# Antibody variants against a YbhB/YbcL family Raf kinase inhibitor-like protein

Target sequence: MEITSPAFKHEHPIPKKYTCEGEDLSPPLVFQDVPSNAKSLTLIMEDPDAPRGVFDHWIVWNLPPHLMTLAEGAQVPMEGKNSFHVDKYRGPCPPPGSPHRYVIQVYALDIQLNLPTGSSKKRVLEAMEGHILAKAVLIGKYQR

Starting antibody Fv: VH: QVQLQESGPGLVKPSQTLSLTCSFSGFSISTGGGSKGWIRQPSGKGLEWLAYIRDRDIKSYNPSLKSRLTISKDTSKNQVSLKITSVTAADTAVYFCARFLPGYAEYWGQGTLVTVSS VL: DIQMTQSTSSLSASVGDRVTITCRASQRIDDLVAWYQQKPGKAVKLLIYYTDVLESGVPSRFSGSGSGTDYTLTISSLQQEDFATYFCQQSYNDLWTFGQGTKLEIK

Computed backbone of the complex, before any changes:
């Protein structure tokens, strides 16, 4: 299973359009080679380089398992509470200085998650336990 | 250099609608990112966030005031506007416009005093 | 609403002093705190965001710290131009509230 973006390459800069310095839209994403028995996708975007620990930017679950693309700014079925405590995408906004890595993780699951909108990353990870068929990672970088 | 300039009526009578406009220079409200909006300060009191607007007309309002607030933008004039309906003496304040990023207000105007008095 | 309390409304200090201004949140706010400087007739100036990140162009004598419900702004060596009112602000769940302010007076 792979995840890519038409807007940036793995380990390359994320365009301003998808950040706090631009339109703050979620980036376009492409999913390839999803397991045929997958029932849903879960997506988690994190900044592991944040000064005070891992900072969550986007938490999504119950994406259709054979969704080939997610358009920029797409509406998604279920969104969780990020580290700003809102249930939506918030783009990169690192302090000026060294670039931060923005790690987009996608999990193919053999179930759909029965969780309400606004569920925490912890609740989502717990609900996925034992149901992960595959994982893929896309890393973008952003510097202010 | 980014500059924000508030424009308002100075004096408004009770029960009327207060209208404010913020003009941006050195910064495009259509391409510069973030949110644009309003914070006020009643005389001798603390700061109170009112509202902001971002791209695609996504709006956020202070819940305690939401029923009386309307925020809008005019990208052709590079301006953001706020209306407050049914004003009272409690709405007397210095009104600041600001450019917001997630969690903080990065750029502020100098403020404009609005007095609500009969 | 999440209340931000600055227990000290006014503080006097001399140039060169180390000054600490405190702010307490009514609940845990996950370090989503900013600090501002206000002078009469001037635009409000951002100093610190996300508890301890210094805004570009702000002198290094300003610093922030804290966690949970308790947050501080520190000026390590007070200068003449630091006479102002200082506000804390939280942004937990995009519902913004400010402390009532602490006026710093220089002797």
């Amino acid at each position: 299973m792979e995840i890519t973006s038409p807007a940036f390459k793995h380990e390359h800069p994320i365009p301003k359009k998808y950040t706090c310095e631009g339109e703050d839209l979620s980036p376009p994403l492409v999913f390839q080679d999803v397991p045929s028995n997958a029932k849903s996708l879960t997506l988690i975007m994190e900044d592991p380089d944040a000064p005070r620990g891992v900072f969550d930017h986007w938490i999504v679950w119950n994406l259709p398992p054979h969704l080939m693309t997610l358009a920029e700014g797409a509406q998604v079925p279920m969104e969780g509470k990020n580290s700003f405590h809102v249930d939506k995408y918030r783009g990169p906004c690192p302090p000026p200085g060294s670039p931060h890595r923005y790690v987009i993780q996608v999990y193919a699951l053999d179930i759909q998650l029965n969780l309400p909108t606004g569920s925490s990353k912890k609740r989502v990870l717990e609900a996925m336990e034992g149901h992960i068929l595959a994982k893929a990672v896309l890393i973008g970088k952003y510097q202010r | 250099q980014v500059q924000l300039q508030e424009s308002g009526p100075g004096l408004v009578k009770p029960s009327q609608t207060l209208s404010l406009t913020c003009s941006f220079s050195g910064f495009s409200i259509s391409t510069g990112g973030g949110s644009k909006g309003w914070i006020r300060q009643p005389s001798g009191k603390g700061l109170e966030w009112l509202a902001y607007i971002r791209d695609r007309d996504i709006k956020s309002y202070n819940p305690s005031l939401k029923s009386r607030l309307t925020i809008s933008k005019d990208t052709s004039k590079n301006q953001v506007s706020l209306k407050i309906t049914s004003v009272t003496a409690a709405d007397t304040a210095v009104y600041f416009c600001a450019r917001f990023l997630p969690g903080y207000a990065e750029y502020w105007g100098q403020g404009t005093l609005v007095t609500v008095s009969s | 609403d999440i209340q931000m309390t600055q227990s000290t409304s006014s503080l006097s200090a001399s140039v060169g002093d180390r000054v600490t201004i405190t702010c307490r949140a009514s609940q845990r706010i996950d370090d989503l705190v900013a600090w501002y400087q206000q002078k009469p007739g001037k635009a409000v100036k951002l100093l610190i965001y996300y508890t301890d990140v210094l805004e570009s162009g702000v002198p290094s004598r300003f610093s922030g710290s804290g966690s949970g419900t308790d947050y501080t702004l520190t000026i390590s060596s007070l200068q003449q131009e630091d006479f102002a009112t200082y506000f804390c602000q939280q942004s937990y769940n995009d519902l913004w509230t400010f402390g009532q302010g602490t006026k710093l007076e220089i002797k």

The site on the target, a YbhB/YbcL family Raf kinase inhibitor-like protein, consisted almost entirely of loops. An acidic stretch containing Glu21, Glu23 and Asp24 faced the heavy chain. Cys20 and Phe84 offered a nonpolar surface to CDR-H3, which also reached Arg144, while His85 and Arg52 faced the light chain.

Antibody residues carry the prefix H: or L: for the heavy or light chain, and unprefixed residues belong to the target. Numbering is sequential along each chain and follows no antibody scheme. All structures and outcomes were computed, and none was measured experimentally. Each design was compared with the template, meaning the best design up to that point.

## 1. L:Y92D

The CDR-L3 edit L:Y92D ranked lower than the starting template. L:Tyr92 had rested against His85 and formed a hydrogen bond with it. Aspartate lacks the broad ring surface of tyrosine, which may account for the loss, but the variant could not be placed reliably on the target. Tyrosine was retained.

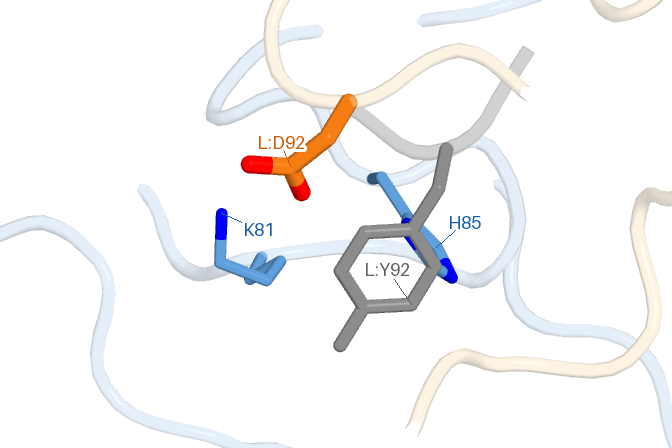
L:Y92D is shown near Lys81 and His85, with the old side chain in gray, the new one in orange and the target residues in blue. The close-ups each come from a single predicted structure, whose polar contacts are dashed; some don't hold up in repeat predictions, and the text doesn't count them.

## 2. H:D55H

Predicted affinity rose sharply with H:D55H in CDR-H2. H:Asp55 had lain against Glu23, bringing negative charges close together. Histidine preserved the contact with a side chain that is usually neutral, so relief of repulsion was the likely source of the gain. This design became the template.

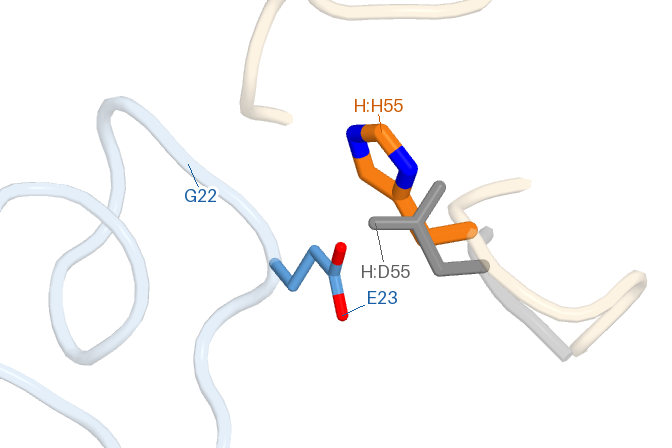
H:D55H is shown beside target Gly22 and Glu23.

## 3. L:Y92D

Applied to the template containing H:His55, L:Y92D again ranked worse. Here the aspartate both touched His85 and hydrogen-bonded to it, as tyrosine had. Its neighbours fared less well: L:Asn93 lost its backbone hydrogen bond with Phe84, and L:Asp94 lost contact with Val86, although L:Leu32 gained contact with Phe55. The tyrosine may therefore have helped to seat the surrounding loop. The edit was dropped.

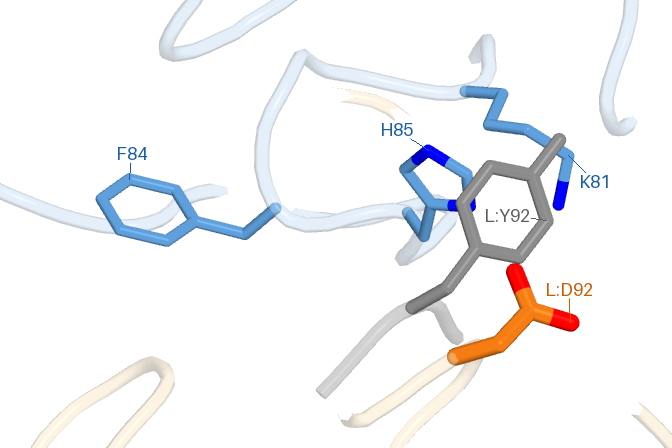
L:Y92D is shown with target Lys81, Phe84 and His85.

## 4. H:T31P

H:T31P in CDR-H1 was predicted to be severely damaging. H:Thr31 had only grazed Glu21, and the proline variant gave no dependable model of the complex. So small a contact hardly explained the loss. Proline restricts backbone rotation and removes an amide hydrogen, so it may have distorted the loop. The template kept threonine.

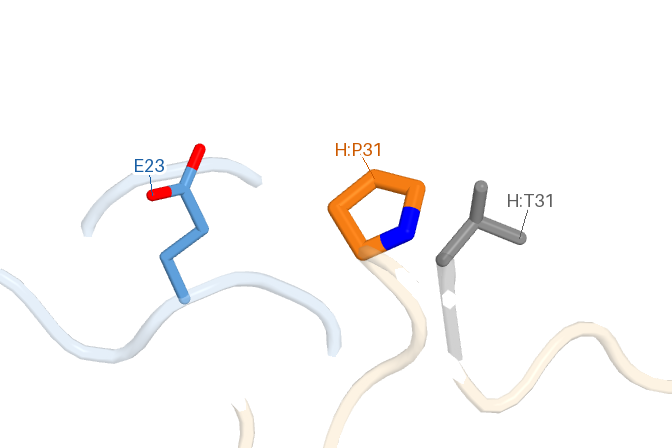
H:T31P is shown near target Glu23.

## 5. H:G33K

The design carrying H:G33K, also in CDR-H1, ranked higher. Glycine had formed a backbone hydrogen bond with Glu21, whereas lysine lay against that residue. Elsewhere, H:Tyr52 gained a hydrogen bond to Arg90 and H:Arg56 a salt bridge with Glu72. The backbone bond between H:Gly34 and Cys20 disappeared, as did the contact of L:Asp94 with Val86.

A positive side chain plausibly suited this acidic loop, although lysine formed no salt bridge itself and the benefit may have come partly through CDR-H2. The edit was carried forward alongside H:D55H.

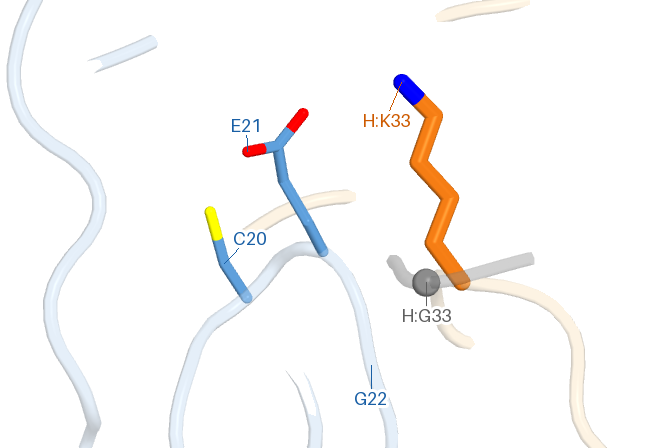
H:G33K is shown with target Cys20, Glu21 and Gly22.

## 6. H:R56N

With H:R56N in CDR-H2, predicted affinity decreased. Arginine had leaned on Leu25 while pairing its charge with Glu72. The shorter, neutral asparagine lost the salt bridge and scarcely reached Leu25. Nearby, H:Arg54 exchanged its salt bridge with Asp24 for hydrogen bonds to the backbone of Glu23 and Asp24, and H:Pro102 gained contact with Arg90. These adjustments apparently did not replace the reach and charge of H:Arg56, which was retained.

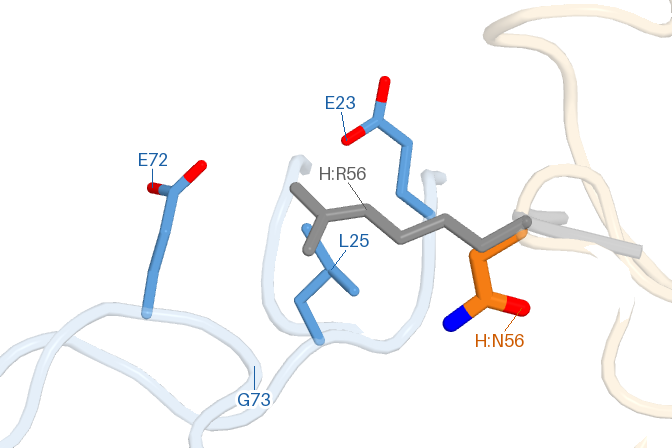
H:R56N is shown among target Glu23, Leu25, Glu72 and Gly73.

## 7. H:L101D

The CDR-H3 edit H:L101D ranked far lower and was discarded. In the template, H:Leu101 made only glancing contact with Cys20 and Arg144. The variant's position on the target was uncertain, leaving no evidence that aspartate could pair with the arginine. One possible cost was the placement of a strongly hydrated carboxylate beside the nonpolar surface at Cys20.

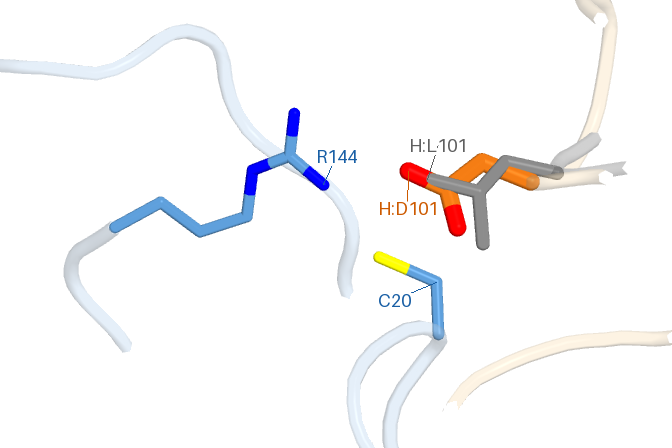
H:L101D is shown with target Cys20 and Arg144.

## 8. L:D31Q

L:D31Q in CDR-L1 was predicted to be tolerated, ranking about level with the template. Aspartate had lain against Arg52 and formed a salt bridge with it. Glutamine stayed in contact and supplied a hydrogen bond instead, suggesting that a neutral polar partner was sufficient here. With no clear gain, the template remained unchanged.

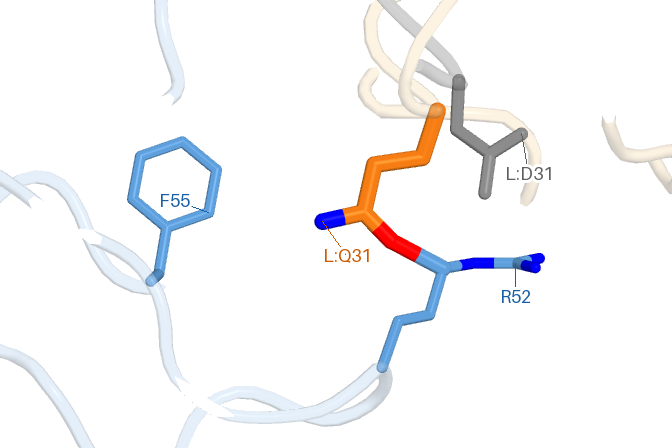
L:D31Q is shown beside target Arg52 and Phe55.

## 9. H:G32K

Predicted affinity fell steeply with H:G32K in CDR-H1. Glycine had only brushed Gly22, while lysine met Glu23 and formed a salt bridge. L:Asp94 also regained contact with Val86, but the hydrogen bond from H:Tyr52 to Arg90 was lost.

These contacts did not explain the size of the decline. Glycine may have allowed a loop shape that lysine could not comfortably adopt, at a cost greater than the new charge pair could repay. The edit was not kept.

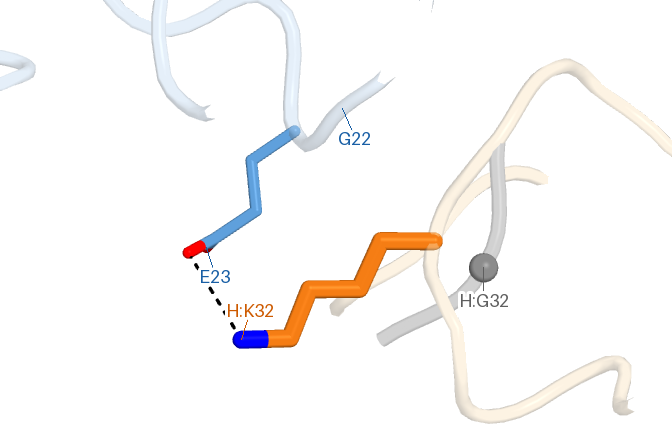
H:G32K is shown with target Gly22 and Glu23.

## 10. L:D30N

L:D30N in CDR-L1 was predicted to be advantageous. In the template, aspartate made only marginal contact with His85, whereas asparagine hydrogen-bonded to the backbone of Ser83. The backbone of the framework residue L:Gly66 also gained a hydrogen bond to Arg52, while L:Tyr50 lost contact with Phe84.

Asparagine is similar in size to aspartate but can donate hydrogen bonds as well as accept them, which probably made it a better partner for the target backbone. The edit joined the template.

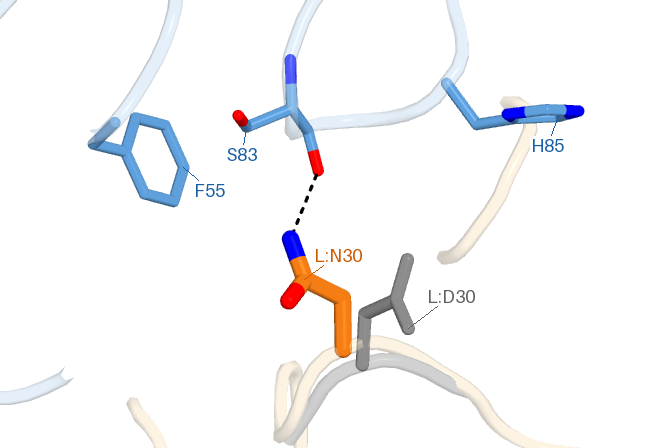
L:D30N is shown near target Phe55, Ser83 and His85.

## 11. H:K33H

Replacing the CDR-H1 lysine through H:K33H gave a design that ranked worse. Histidine still rested against Glu21, but H:Tyr52 lost its hydrogen bond to Arg90. L:Asp94 gained contact with Val86 and a salt bridge with Lys88, evidently without making up the difference. A shorter, mostly neutral ring may have matched the acidic loop less well than lysine, which stayed.

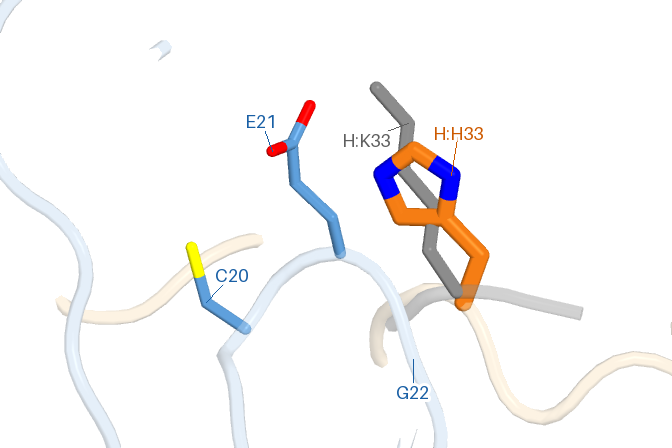
H:K33H is shown beside target Cys20, Glu21 and Gly22.

## 12. H:P102N

A large decrease in predicted affinity followed H:P102N in CDR-H3. Proline had nestled against Cys20 and Phe84, and no trustworthy arrangement of the complex emerged with asparagine. The edit exchanged a rigid, nonpolar ring for a flexible, polar side chain, so it could have weakened both the hydrophobic contact and the shape of the loop. Proline was retained.

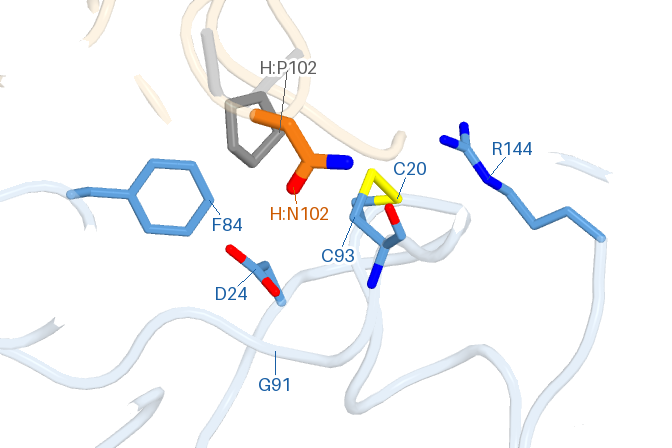
H:P102N is overlaid on the template's pose, among target Cys20, Asp24, Phe84, Gly91, Cys93 and Arg144.

## 13. H:Y104V

H:Y104V, further along CDR-H3, ranked much worse than the template. H:Tyr104 had hydrogen-bonded to Arg144, and valine has neither the length nor the hydroxyl group of tyrosine. Loss of that bond was a reasonable explanation, although the variant was modelled too uncertainly for its contacts to be read. The edit was set aside.

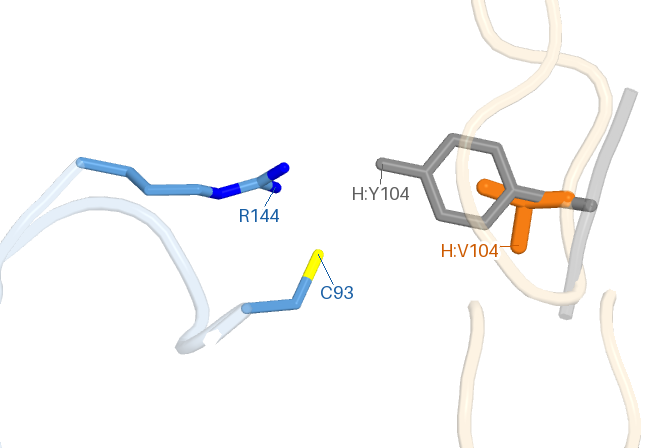
H:Y104V is shown with target Cys93 and Arg144.

## 14. L:Y92D

On the template that now also held H:Lys33 and L:Asn30, L:Y92D was predicted to be strongly damaging. Tyrosine had still provided surface contact and a hydrogen bond to His85, while the aspartate variant had no reliable placement. Aspartate had thus ranked lower in each background, consistent with a lasting role for the aromatic side chain. Tyrosine remained.

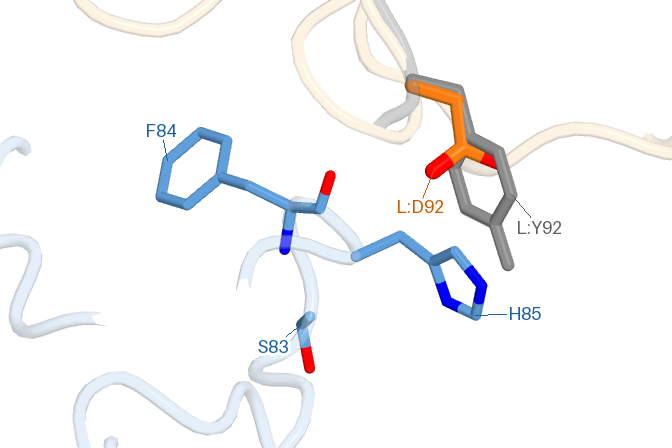
L:Y92D is overlaid on the template's pose, beside target Ser83, Phe84 and His85.

## 15. H:K33Y

Predicted affinity fell with H:K33Y in CDR-H1. Tyrosine kept the contact that lysine had made with Glu21 and extended it to Gly22, yet the bond between H:Tyr52 and Arg90 disappeared, as it had with histidine. Both results suggested that the charge or flexibility of lysine mattered more than added surface. The template was unchanged.

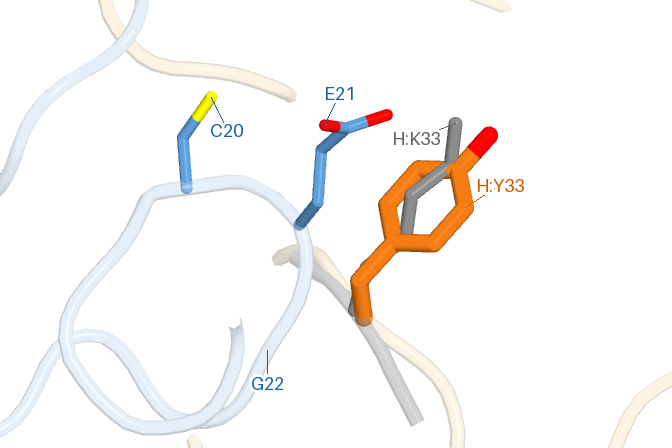
H:K33Y is shown with target Cys20, Glu21 and Gly22.

## The final design

The best design overall was design 10, which carried H:G33K + H:D55H + L:D30N. It ranked far higher than the starting antibody, and its interface was predicted with confidence.

Final sequence: VH: QVQLQESGPGLVKPSQTLSLTCSFSGFSISTGKGSKGWIRQPSGKGLEWLAYIRHRDIKSYNPSLKSRLTISKDTSKNQVSLKITSVTAADTAVYFCARFLPGYAEYWGQGTLVTVSS VL: DIQMTQSTSSLSASVGDRVTITCRASQRINDLVAWYQQKPGKAVKLLIYYTDVLESGVPSRFSGSGSGTDYTLTISSLQQEDFATYFCQQSYNDLWTFGQGTKLEIK

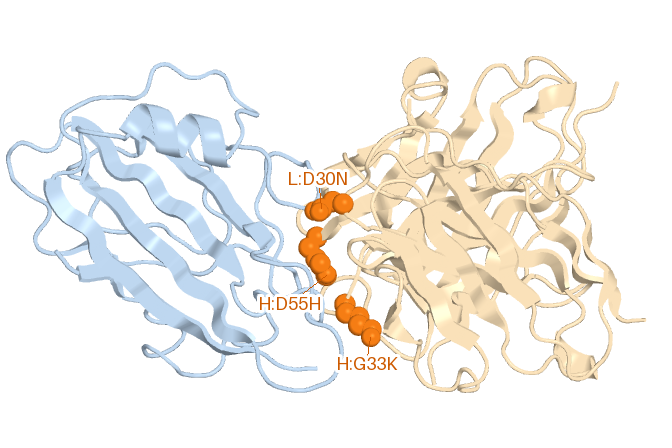
The final complex is shown with the target in pale blue, the antibody in pale orange and the side chains of H:G33K + H:D55H + L:D30N as orange spheres.

## What the target wanted from a binder

Along the acidic loop, the predictions favored neutral or positive side chains at particular positions: histidine at H:55 against Glu23, lysine at H:33 against Glu21, and arginine at H:56 spanning Leu25 and Glu72. In CDR-H3 they favored nonpolar H:Leu101 and H:Pro102 at the Cys20 and Phe84 surface, with H:Tyr104 reaching Arg144.

On the light chain, the predicted preferences were for tyrosine at L:92 against His85 and a neutral amide at L:30 beside the Ser83 backbone. Position L:31 accepted either aspartate or glutamine opposite Arg52.

The predictions disfavored aspartate at H:55, H:101 and L:92, aromatic replacements for H:Lys33, and shorter side chains at H:56 and H:104. They also weighed heavily against proline at H:31, lysine in place of H:Gly32 and asparagine in place of H:Pro102, which suggested that preserving loop shape could matter more than adding an attractive contact.